Target (choice-of-anchor J domain-containing protein from Massilia; the sequence may be one domain of it): MKGLSAKTMCAAATLSLAALGSTTARASGLEILNEGFGSVSGLNGWVQVNDSLPPGSGWLQGNPGLFSAQAGAADSYAAASFLGAANGSGTVDNWLITPTLDLYGATVLDFFSRGTGTPGFNDVLEVRFSSGASADPSSFTTLLATLGGNGNYPSSWQHDLVGVDFTGSGRFAFRYVGAADSLNYVGLDTVSVITAIPEPSHWMMLALGMGLLPLLGRAARKS
Starting binder, a 92-residue minibinder: GITVKVSVDLSDGIDVEYEVVYDEDEGIVYVKVEIVEDGEVVAELESEFDTAIPYEFIATKLKHKYTGDIYVVEIAFDAIEEIVTIVVTEKN

The two are predicted to dock like this:
């Protein structure tokens, strides 16, 4: 048997046969982060770490002259570039790390990214996860995705989803990394995290049922 | 008026052309940079700057469409002093 009935308490109540019309309305998840990068310098709760050698800029406000944001105002995206290493020489290693998030099991990180389309560069964006509240780059040992790195970062906004199945505190990180000579410029936009909705405990479900039973029994007897 | 300052470090026969247009109604300064060889545009960049931002800086790499030579193009806009600075450097 599938766990369909547990999901249905969100909705199935059987409206119809397609009734459970994807049950979509239920179990849609809890959105715990939605960031459009209106102000990269003003990101509350986010952490930037520049591990570039020698260190240059961090993640920056997007420039529409290179390309416009995926959504929102033309500059409303986060950008990273080869100048993460000072004077564009050396090794870039720039981290953009989410606030600490409370995860409840199945969790999806949803984002858009793109490059400039100029050939001859090998931009790389890693997406990583760490359990706990540490924003130290060394804690992000779970690699969820590597975007680019094959000499052809897409020149249009690409939609990607990655996931973890974890209950507890955690953070996601976006890492722009590589030899500065190989890198150019990438954009990151419309970051969202959706986690599972916490389920009531058995005691809570039992209490809810007991509260309803008297009501239903009262109605039935009074007929 | 917007003052434009340009600095180049390019091989012989490679020139930079630029255009700066201020849209006062939108509060945006448009900057176009073209790298030109023998009268032909071989790389180009268009960018825009919001005059509400006091200082804005971009940098990107462009590639010569025939030779593959790499150019680093840096553009800064100082909205307070009304200065656009363009620096173009041939990489190696």
């Amino acid at each position: 048997m599938k766990g369909l009935s547990a999901k249905t308490m969100c909705a199935a109540a059987t409206l119809s046969l397609a009734a459970l019309g994807s049950t979509t309305a239920r179990a849609s998840g809890l959105e715990i982060l939605n960031e459009g990068f209106g102000s990269v310098s003003g990101l509350n709760g986010w952490v930037q770490v520049n591990d570039s050698l020698p260190p240059g800029s961090g993640w920056l406000q997007g420039n529409p002259g290179l390309f416009s944001a995926q959504a929102g105002a033309a500059d409303s995206y986060a950008a990273a570039s080869f100048l993460g290493a000072a004077n564009g020489s050396g090794t870039v290693d720039n981290w953009l790390i989410t606030p600490t998030l409370d995860l409840y099991g199945a969790t999806v990180l949803d984002f858009f990214s793109r490059g400039t389309g100029t050939p001859g560069f090998n931009d790389v964006l890693e997406v990583r996860f760490s359990s706990g509240a540490s924003a130290d780059p060394s804690s992000f040992t779970t690699l969820l995705a590597t975007l680019g790195g094959n000499g052809n970062y897409p020149s249009s906004w690409q939609h990607d989803l990655v996931g973890v199945d974890f209950t507890g505190s955690g953070r996601f990180a976006f890492r722009y990394v590589g030899a500065a000579d190989s890198l150019n410029y990438v954009g990151l936009d419309t970051v969202s995290v959706i986690t599972a909705i916490p389920e009531p405990s058995h005691w809570m479900m039992l209490a809810l049922g007991m509260g309803l039973l008297p009501l239903l029994g009262r109605a039935a007897r009074k007929s | 008026g917007i003052t434009v300052k340009v600095s180049v470090d390019l091989s012989d026969g490679i020139d930079v052309e630029y255009e700066v247009v201020y849209d006062e109604d939108e509060g945006i300064v448009y900057v176009k940079v073209e790298i030109v060889e023998d009268g032909e545009v071989v790389a180009e960049l268009e960018s825009e700057f919001d005059t509400a931002i006091p200082y804005e800086f971009i940098a990107t790499k462009l590639k010569h469409k025939y030779t593959g030579d790499i150019y680093v193009v840096e553009i800064a806009f100082d909205a307070i002093e009304e200065i656009v600075t363009i620096v173009v450097t041939e990489k190696n």

Every structure and every outcome described here is a computed prediction; nothing has been measured, so whether any of these designs really binds is unknown.

The site on the target is a patchwork. One loop, N63 to L66, lies near a greasy helical pair, F82 and L83. Another loop supplies T116, T118, P119, G120 and F121. A180 and D181, in a helix, lead into L183, N184 and Y185, and G88 and S89 sit in a further loop. The patch therefore offers greasy surface, polar groups, exposed backbone and one acid, D181.

The starting binder meets it mainly with strands 4, 5 and 6. On strand 5, F57 touches the target's L83, I58 touches N63, and T60 touches L66 while hydrogen-bonding to N184. K61 is the busiest residue: it lies against F82, F121 and N184, and its side chain hydrogen-bonds to the backbone of A180, D181 and L183. Near the binder's end, K91 forms a salt bridge with D181.

## Candidate 1: F49R

This substitution replaces the phenylalanine at position 49, on binder strand 4, with arginine. It is expected to hurt, and the starting design remains the best design so far. F49 has no steady contact with the target, and the model finds no dependable placement for R49. Trading a greasy ring for a charged chain may be unwelcome here, but the contacts don't show why.

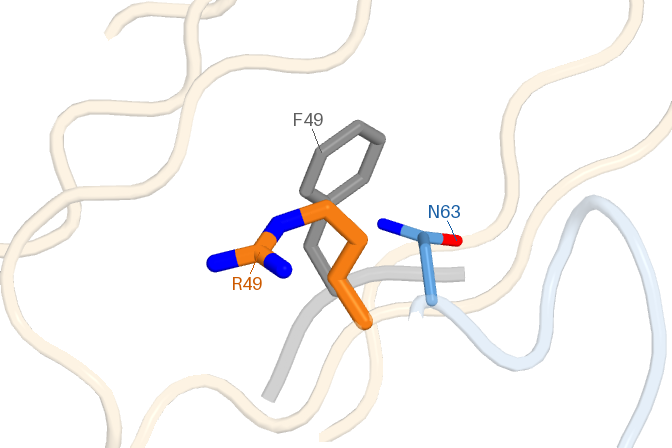
F49R laid onto the earlier design's pose, with the old side chain gray, the new one orange and the target's N63 blue. In every panel, a dashed line is a polar contact in that particular model; some don't hold up in repeat predictions, and the text doesn't count them.

## Candidate 2: T60I

Here the threonine at position 60, on strand 5, becomes isoleucine. The modelled interaction gets stronger, and T60I is carried forward as the best design so far. T60 touches the target's L66 and hydrogen-bonds to N184. I60 gives up that bond but reaches L66, T116, N184 and Y185. The larger, greasier side chain probably gains more from this broader contact than it loses in polarity, even though K61 loses its bond to the D181 backbone.

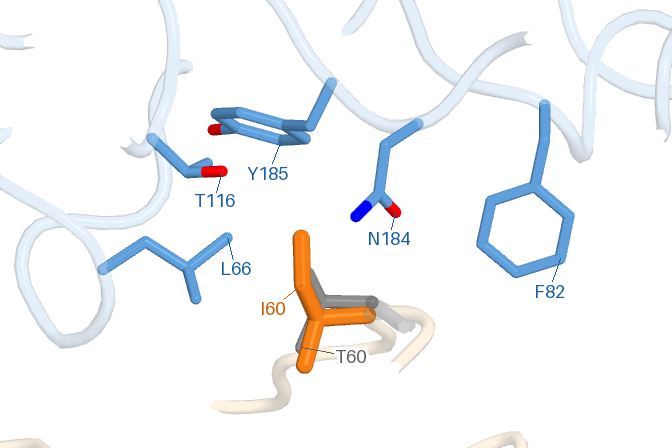
T60I beside the target's L66, F82, T116, N184 and Y185.

## Candidate 3: I60Y

The same position now goes from isoleucine to tyrosine. Predicted affinity hardly moves, so I60 stays. Y60 keeps L66, T116 and Y185 but loses N184. Around it, the binder's L45 and E48 gain contacts with the 63–66 loop, while K63 loses its hold on G120. These gains and losses may roughly cancel.

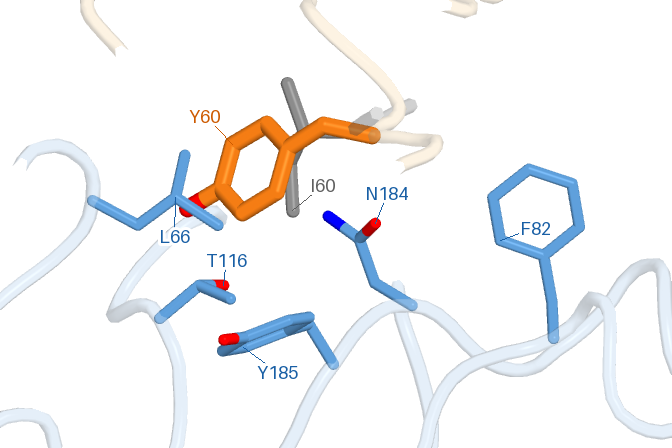
I60Y beside the target's L66, F82, T116, N184 and Y185.

## Candidate 4: I58H

This substitution puts histidine in place of isoleucine at position 58, two residues earlier on strand 5. Predicted affinity falls, and the best design so far is unchanged. I58 rests against the target's N63, G65 and L66. H58 gains a hydrogen bond to N63 but no longer touches G65 or L66. One polar bond probably doesn't repay the lost greasy contact with L66.

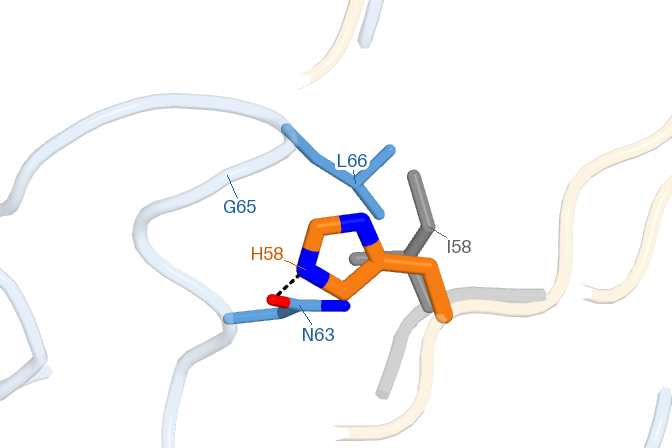
I58H beside the target's N63, G65 and L66.

## Candidate 5: S47W

Serine 47, on strand 4, becomes tryptophan. The modelled interaction gets much weaker, and the substitution is dropped. S47 only grazes the target's G65, and W47 has no placement the model can settle on. The likeliest reason is bulk: tryptophan is far larger than serine and may not fit so close to the 63–66 loop.

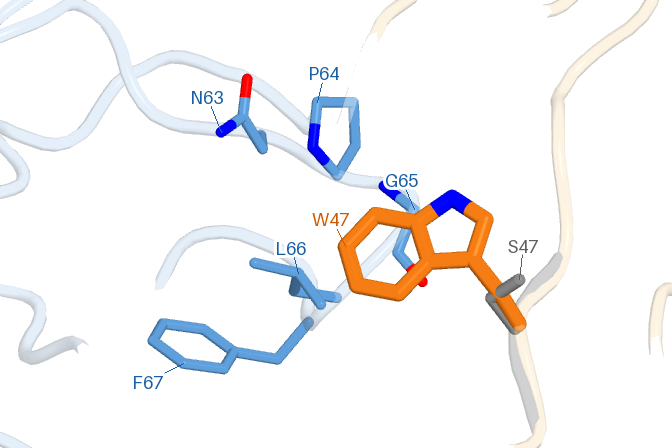
S47W laid onto the earlier design's pose, with the target's N63, P64, G65, L66 and F67.

## Candidate 6: I53K

At position 53, in a binder loop, isoleucine gives way to lysine. The prediction is close to a tie, and I53 stays. I53 only brushes the target's P64, whereas K53 forms a salt bridge with D75, as opposite charges can. The whole binder also shifts: I60 loses L66 and K63 loses G120, while F57 regains L83. The new charge pair may simply be offset by what the shift costs.

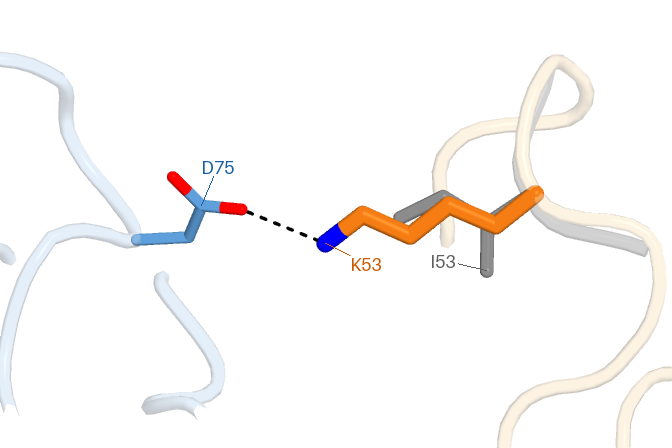
I53K beside the target's D75, with the old binder laid onto the new pose.

## Candidate 7: I60V

Position 60 is tried again, this time as valine. This is expected to hurt, and isoleucine is kept. I60 lies firmly against L66, T116, N184 and Y185, while V60 merely grazes L66, F82, N184 and Y185. K63 also loses its contacts with G120 and F121. Valine is still greasy but smaller, so it probably fills the space less well.

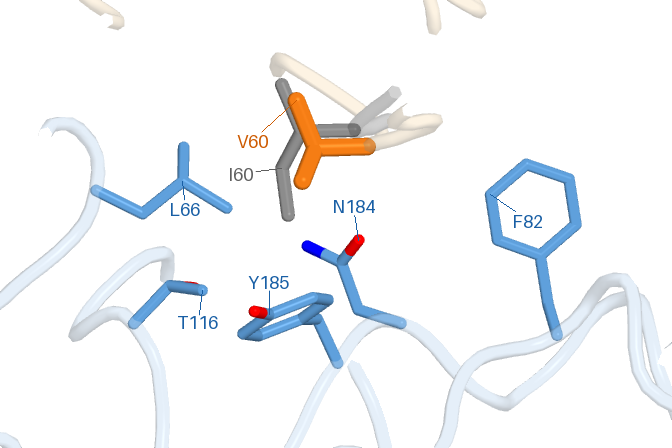
I60V beside the target's L66, F82, T116, N184 and Y185.

## Candidate 8: I60F

Now the isoleucine at position 60 becomes phenylalanine. Predicted affinity falls, and I60 remains in the best design so far. F60 touches L66, T116 and Y185 but, like tyrosine before it, loses N184. The neighbouring A59 picks up F82 and L83. The contacts don't explain why phenylalanine fares worse than tyrosine; they show only that extra size at this position brings no gain.

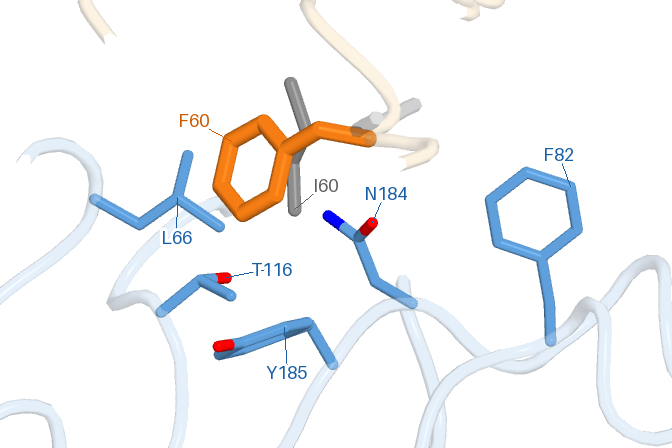
I60F beside the target's L66, F82, T116, N184 and Y185.

## Candidate 9: K91M

Lysine 91, in a loop near the binder's end, becomes methionine. The modelled interaction weakens, and K91 stays. In the best design so far, K91's side chain hydrogen-bonds to the backbone of the target's N87. Methionine has no charge and can't replace that bond, which probably matters here, and the model gives M91 no reliable placement.

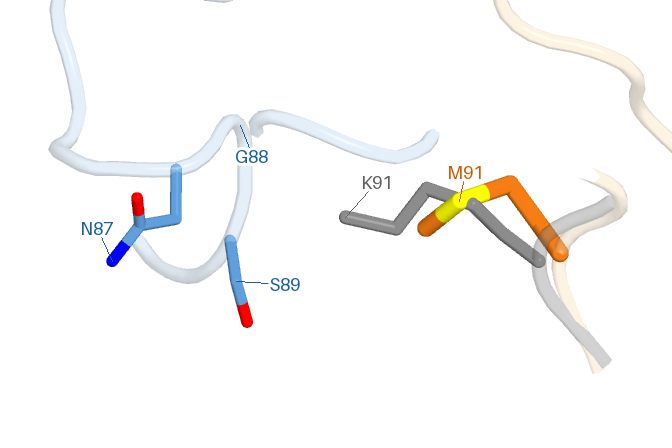
K91M beside the target's N87, G88 and S89.

## Candidate 10: L62Y

On strand 5, the leucine at position 62 is replaced by tyrosine. No real change is predicted, and L62 is kept. L62 only grazes the target's T118 and F121; Y62 lies more firmly on T118 but gives up F121. The binder shifts, and L45 and E48 gain contacts with the 63–66 loop. A better grip on one residue may be balanced by the loss of the other.

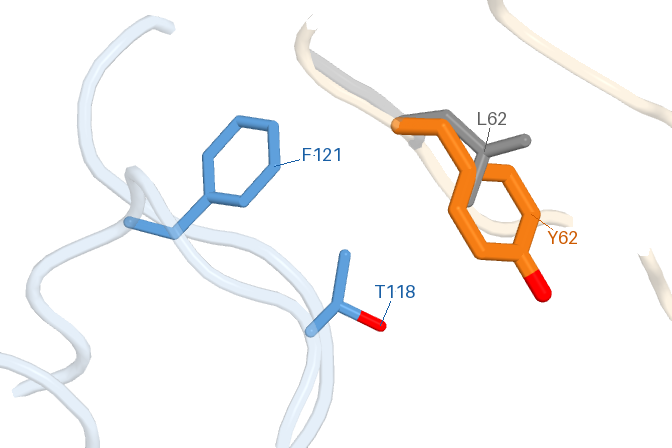
L62Y beside the target's T118 and F121.

## Candidate 11: F57K

The phenylalanine at position 57, on strand 5, becomes lysine. The modelled interaction gets much stronger, and F57K joins T60I in the best design so far. Yet position 57 itself only grazes the target's N63 both before and after. The changes lie elsewhere: E56 now touches N63, and K91 hydrogen-bonds to S89 and to the backbone of G88, while I70 loses F121. These polar gains may contribute, but the contacts don't account for so large an improvement.

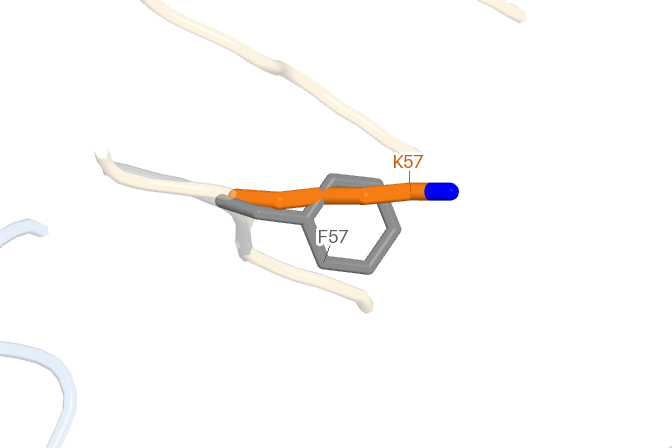
F57K, with no target residue close enough to be drawn.

## Candidate 12: I60R

Position 60 returns, with arginine replacing isoleucine. Predicted affinity drops sharply, and I60 stays. The isoleucine touches L66, T116, N184 and Y185, whereas R60 has no placement the model can commit to. A long, charged side chain probably suits this partly greasy pocket poorly.

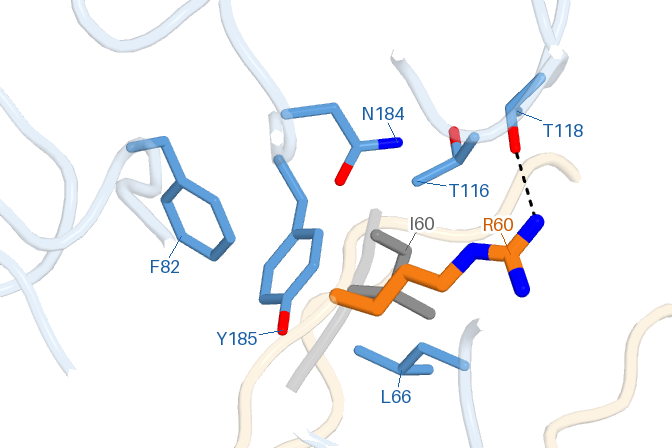
I60R beside the target's L66, F82, T116, T118, N184 and Y185.

## Candidate 13: V8A/E56N

Two substitutions come together: valine to alanine at position 8, on strand 1, and glutamate to asparagine at position 56, on strand 5. The pair is expected to help, and both are carried forward. Position 8 has no steady target contact either way. E56 touches N63 and P64 and its side chain bonds to the G65 backbone; N56 instead hydrogen-bonds to N63. K57's backbone also bonds to N63, and I70 reaches D181, though I58 loses N63. Polar asparagine plausibly suits polar N63, but neither substitution is tested alone, so the credit can't be divided.

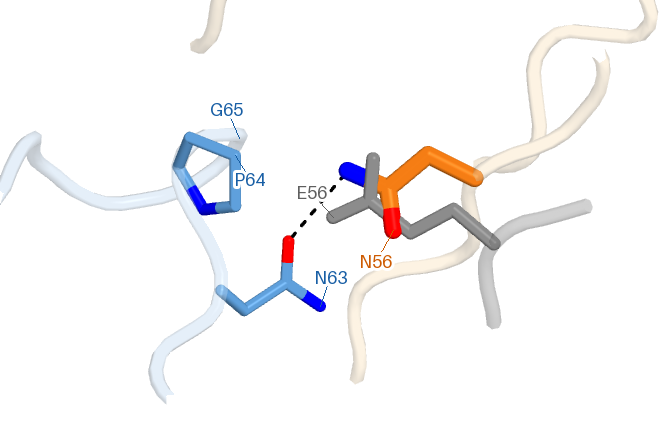
E56N beside the target's N63, P64 and G65.

## Candidate 14: Y30H/L62D

Another pair: tyrosine to histidine at position 30, on strand 3, and leucine to aspartate at position 62. The modelled interaction becomes far weaker, and both are dropped. Position 30 has no steady target contact before or after. D62 still grazes T118 but loses F121, and the hydrogen bonds from N56 and from K57's backbone to N63 disappear. A negative charge may be a poor partner for greasy F121, but the pair leaves the blame unassigned.

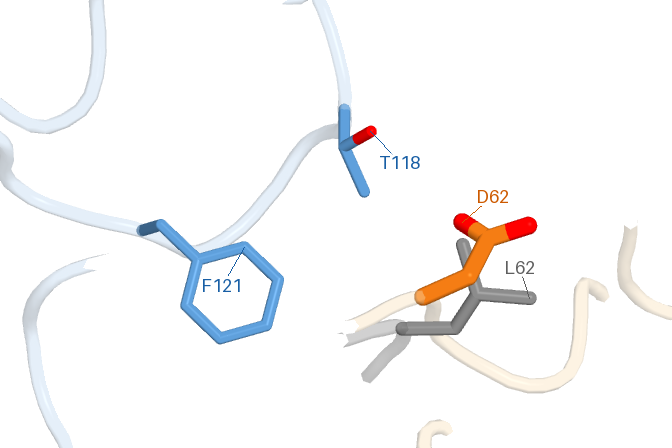
L62D beside the target's T118 and F121.

## Candidate 15: E48D

On strand 4, glutamate 48 is shortened to aspartate. The predicted result is about level, and E48 stays. E48 shares a backbone-to-backbone hydrogen bond with the target's G65. D48 only grazes P64 and G65, while S47's side chain now bonds to the G65 backbone. That replacement may be why so little changes overall.

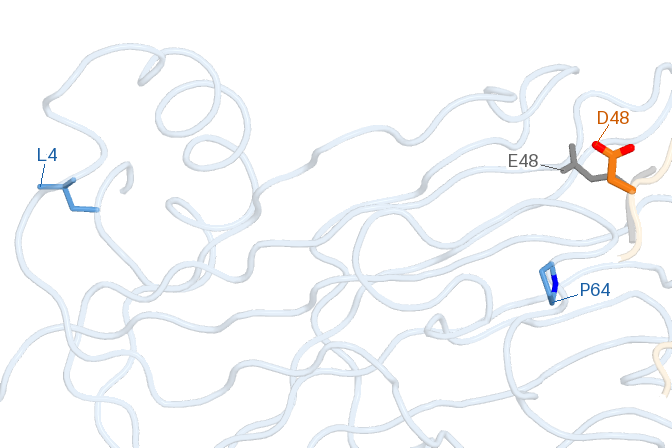
E48D beside the target's L4 and P64.

## The final design

The overall best is the starting binder with V8A, E56N, F57K and T60I, and its modelled interaction is much stronger than the starting design's.

Final binder: GITVKVSADLSDGIDVEYEVVYDEDEGIVYVKVEIVEDGEVVAELESEFDTAIPYNKIAIKLKHKYTGDIYVVEIAFDAIEEIVTIVVTEKN

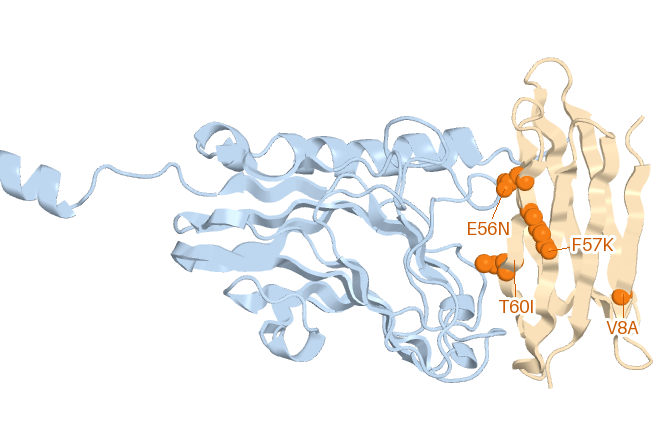
The whole final complex, with the target pale blue, the binder pale orange and the side chains that differ from the start shown as orange spheres.

## What this target wants from a binder

The predictions favor a mid-sized greasy side chain at position 60, against L66, N184 and Y185. Isoleucine does best there: tyrosine is roughly its equal, threonine, valine and phenylalanine trail, and arginine is much worse. Position 58 also favors isoleucine, over histidine, to cover G65 and L66.

Lysine suits position 91, where it reaches D181, S89 and the G88 backbone; methionine can't do that job. K61 and K63 also carry much of the modelled interface, through bonds to exposed backbone and contact with F121. Neither is ever varied, so keeping them is a sensible inference rather than a tested lesson.

Lysine is strongly favored over phenylalanine at position 57, for reasons the contacts leave open. Asparagine at position 56 looks promising beside N63, but it is tested only together with V8A.

The predictions warn against tryptophan at position 47 and arginine at position 49. Aspartate at position 62 is suspect, though it is seen only alongside Y30H. Positions 48 and 53, and the change from leucine to tyrosine at 62, look tolerant, so they offer room for variation but little expected gain from the substitutions tried.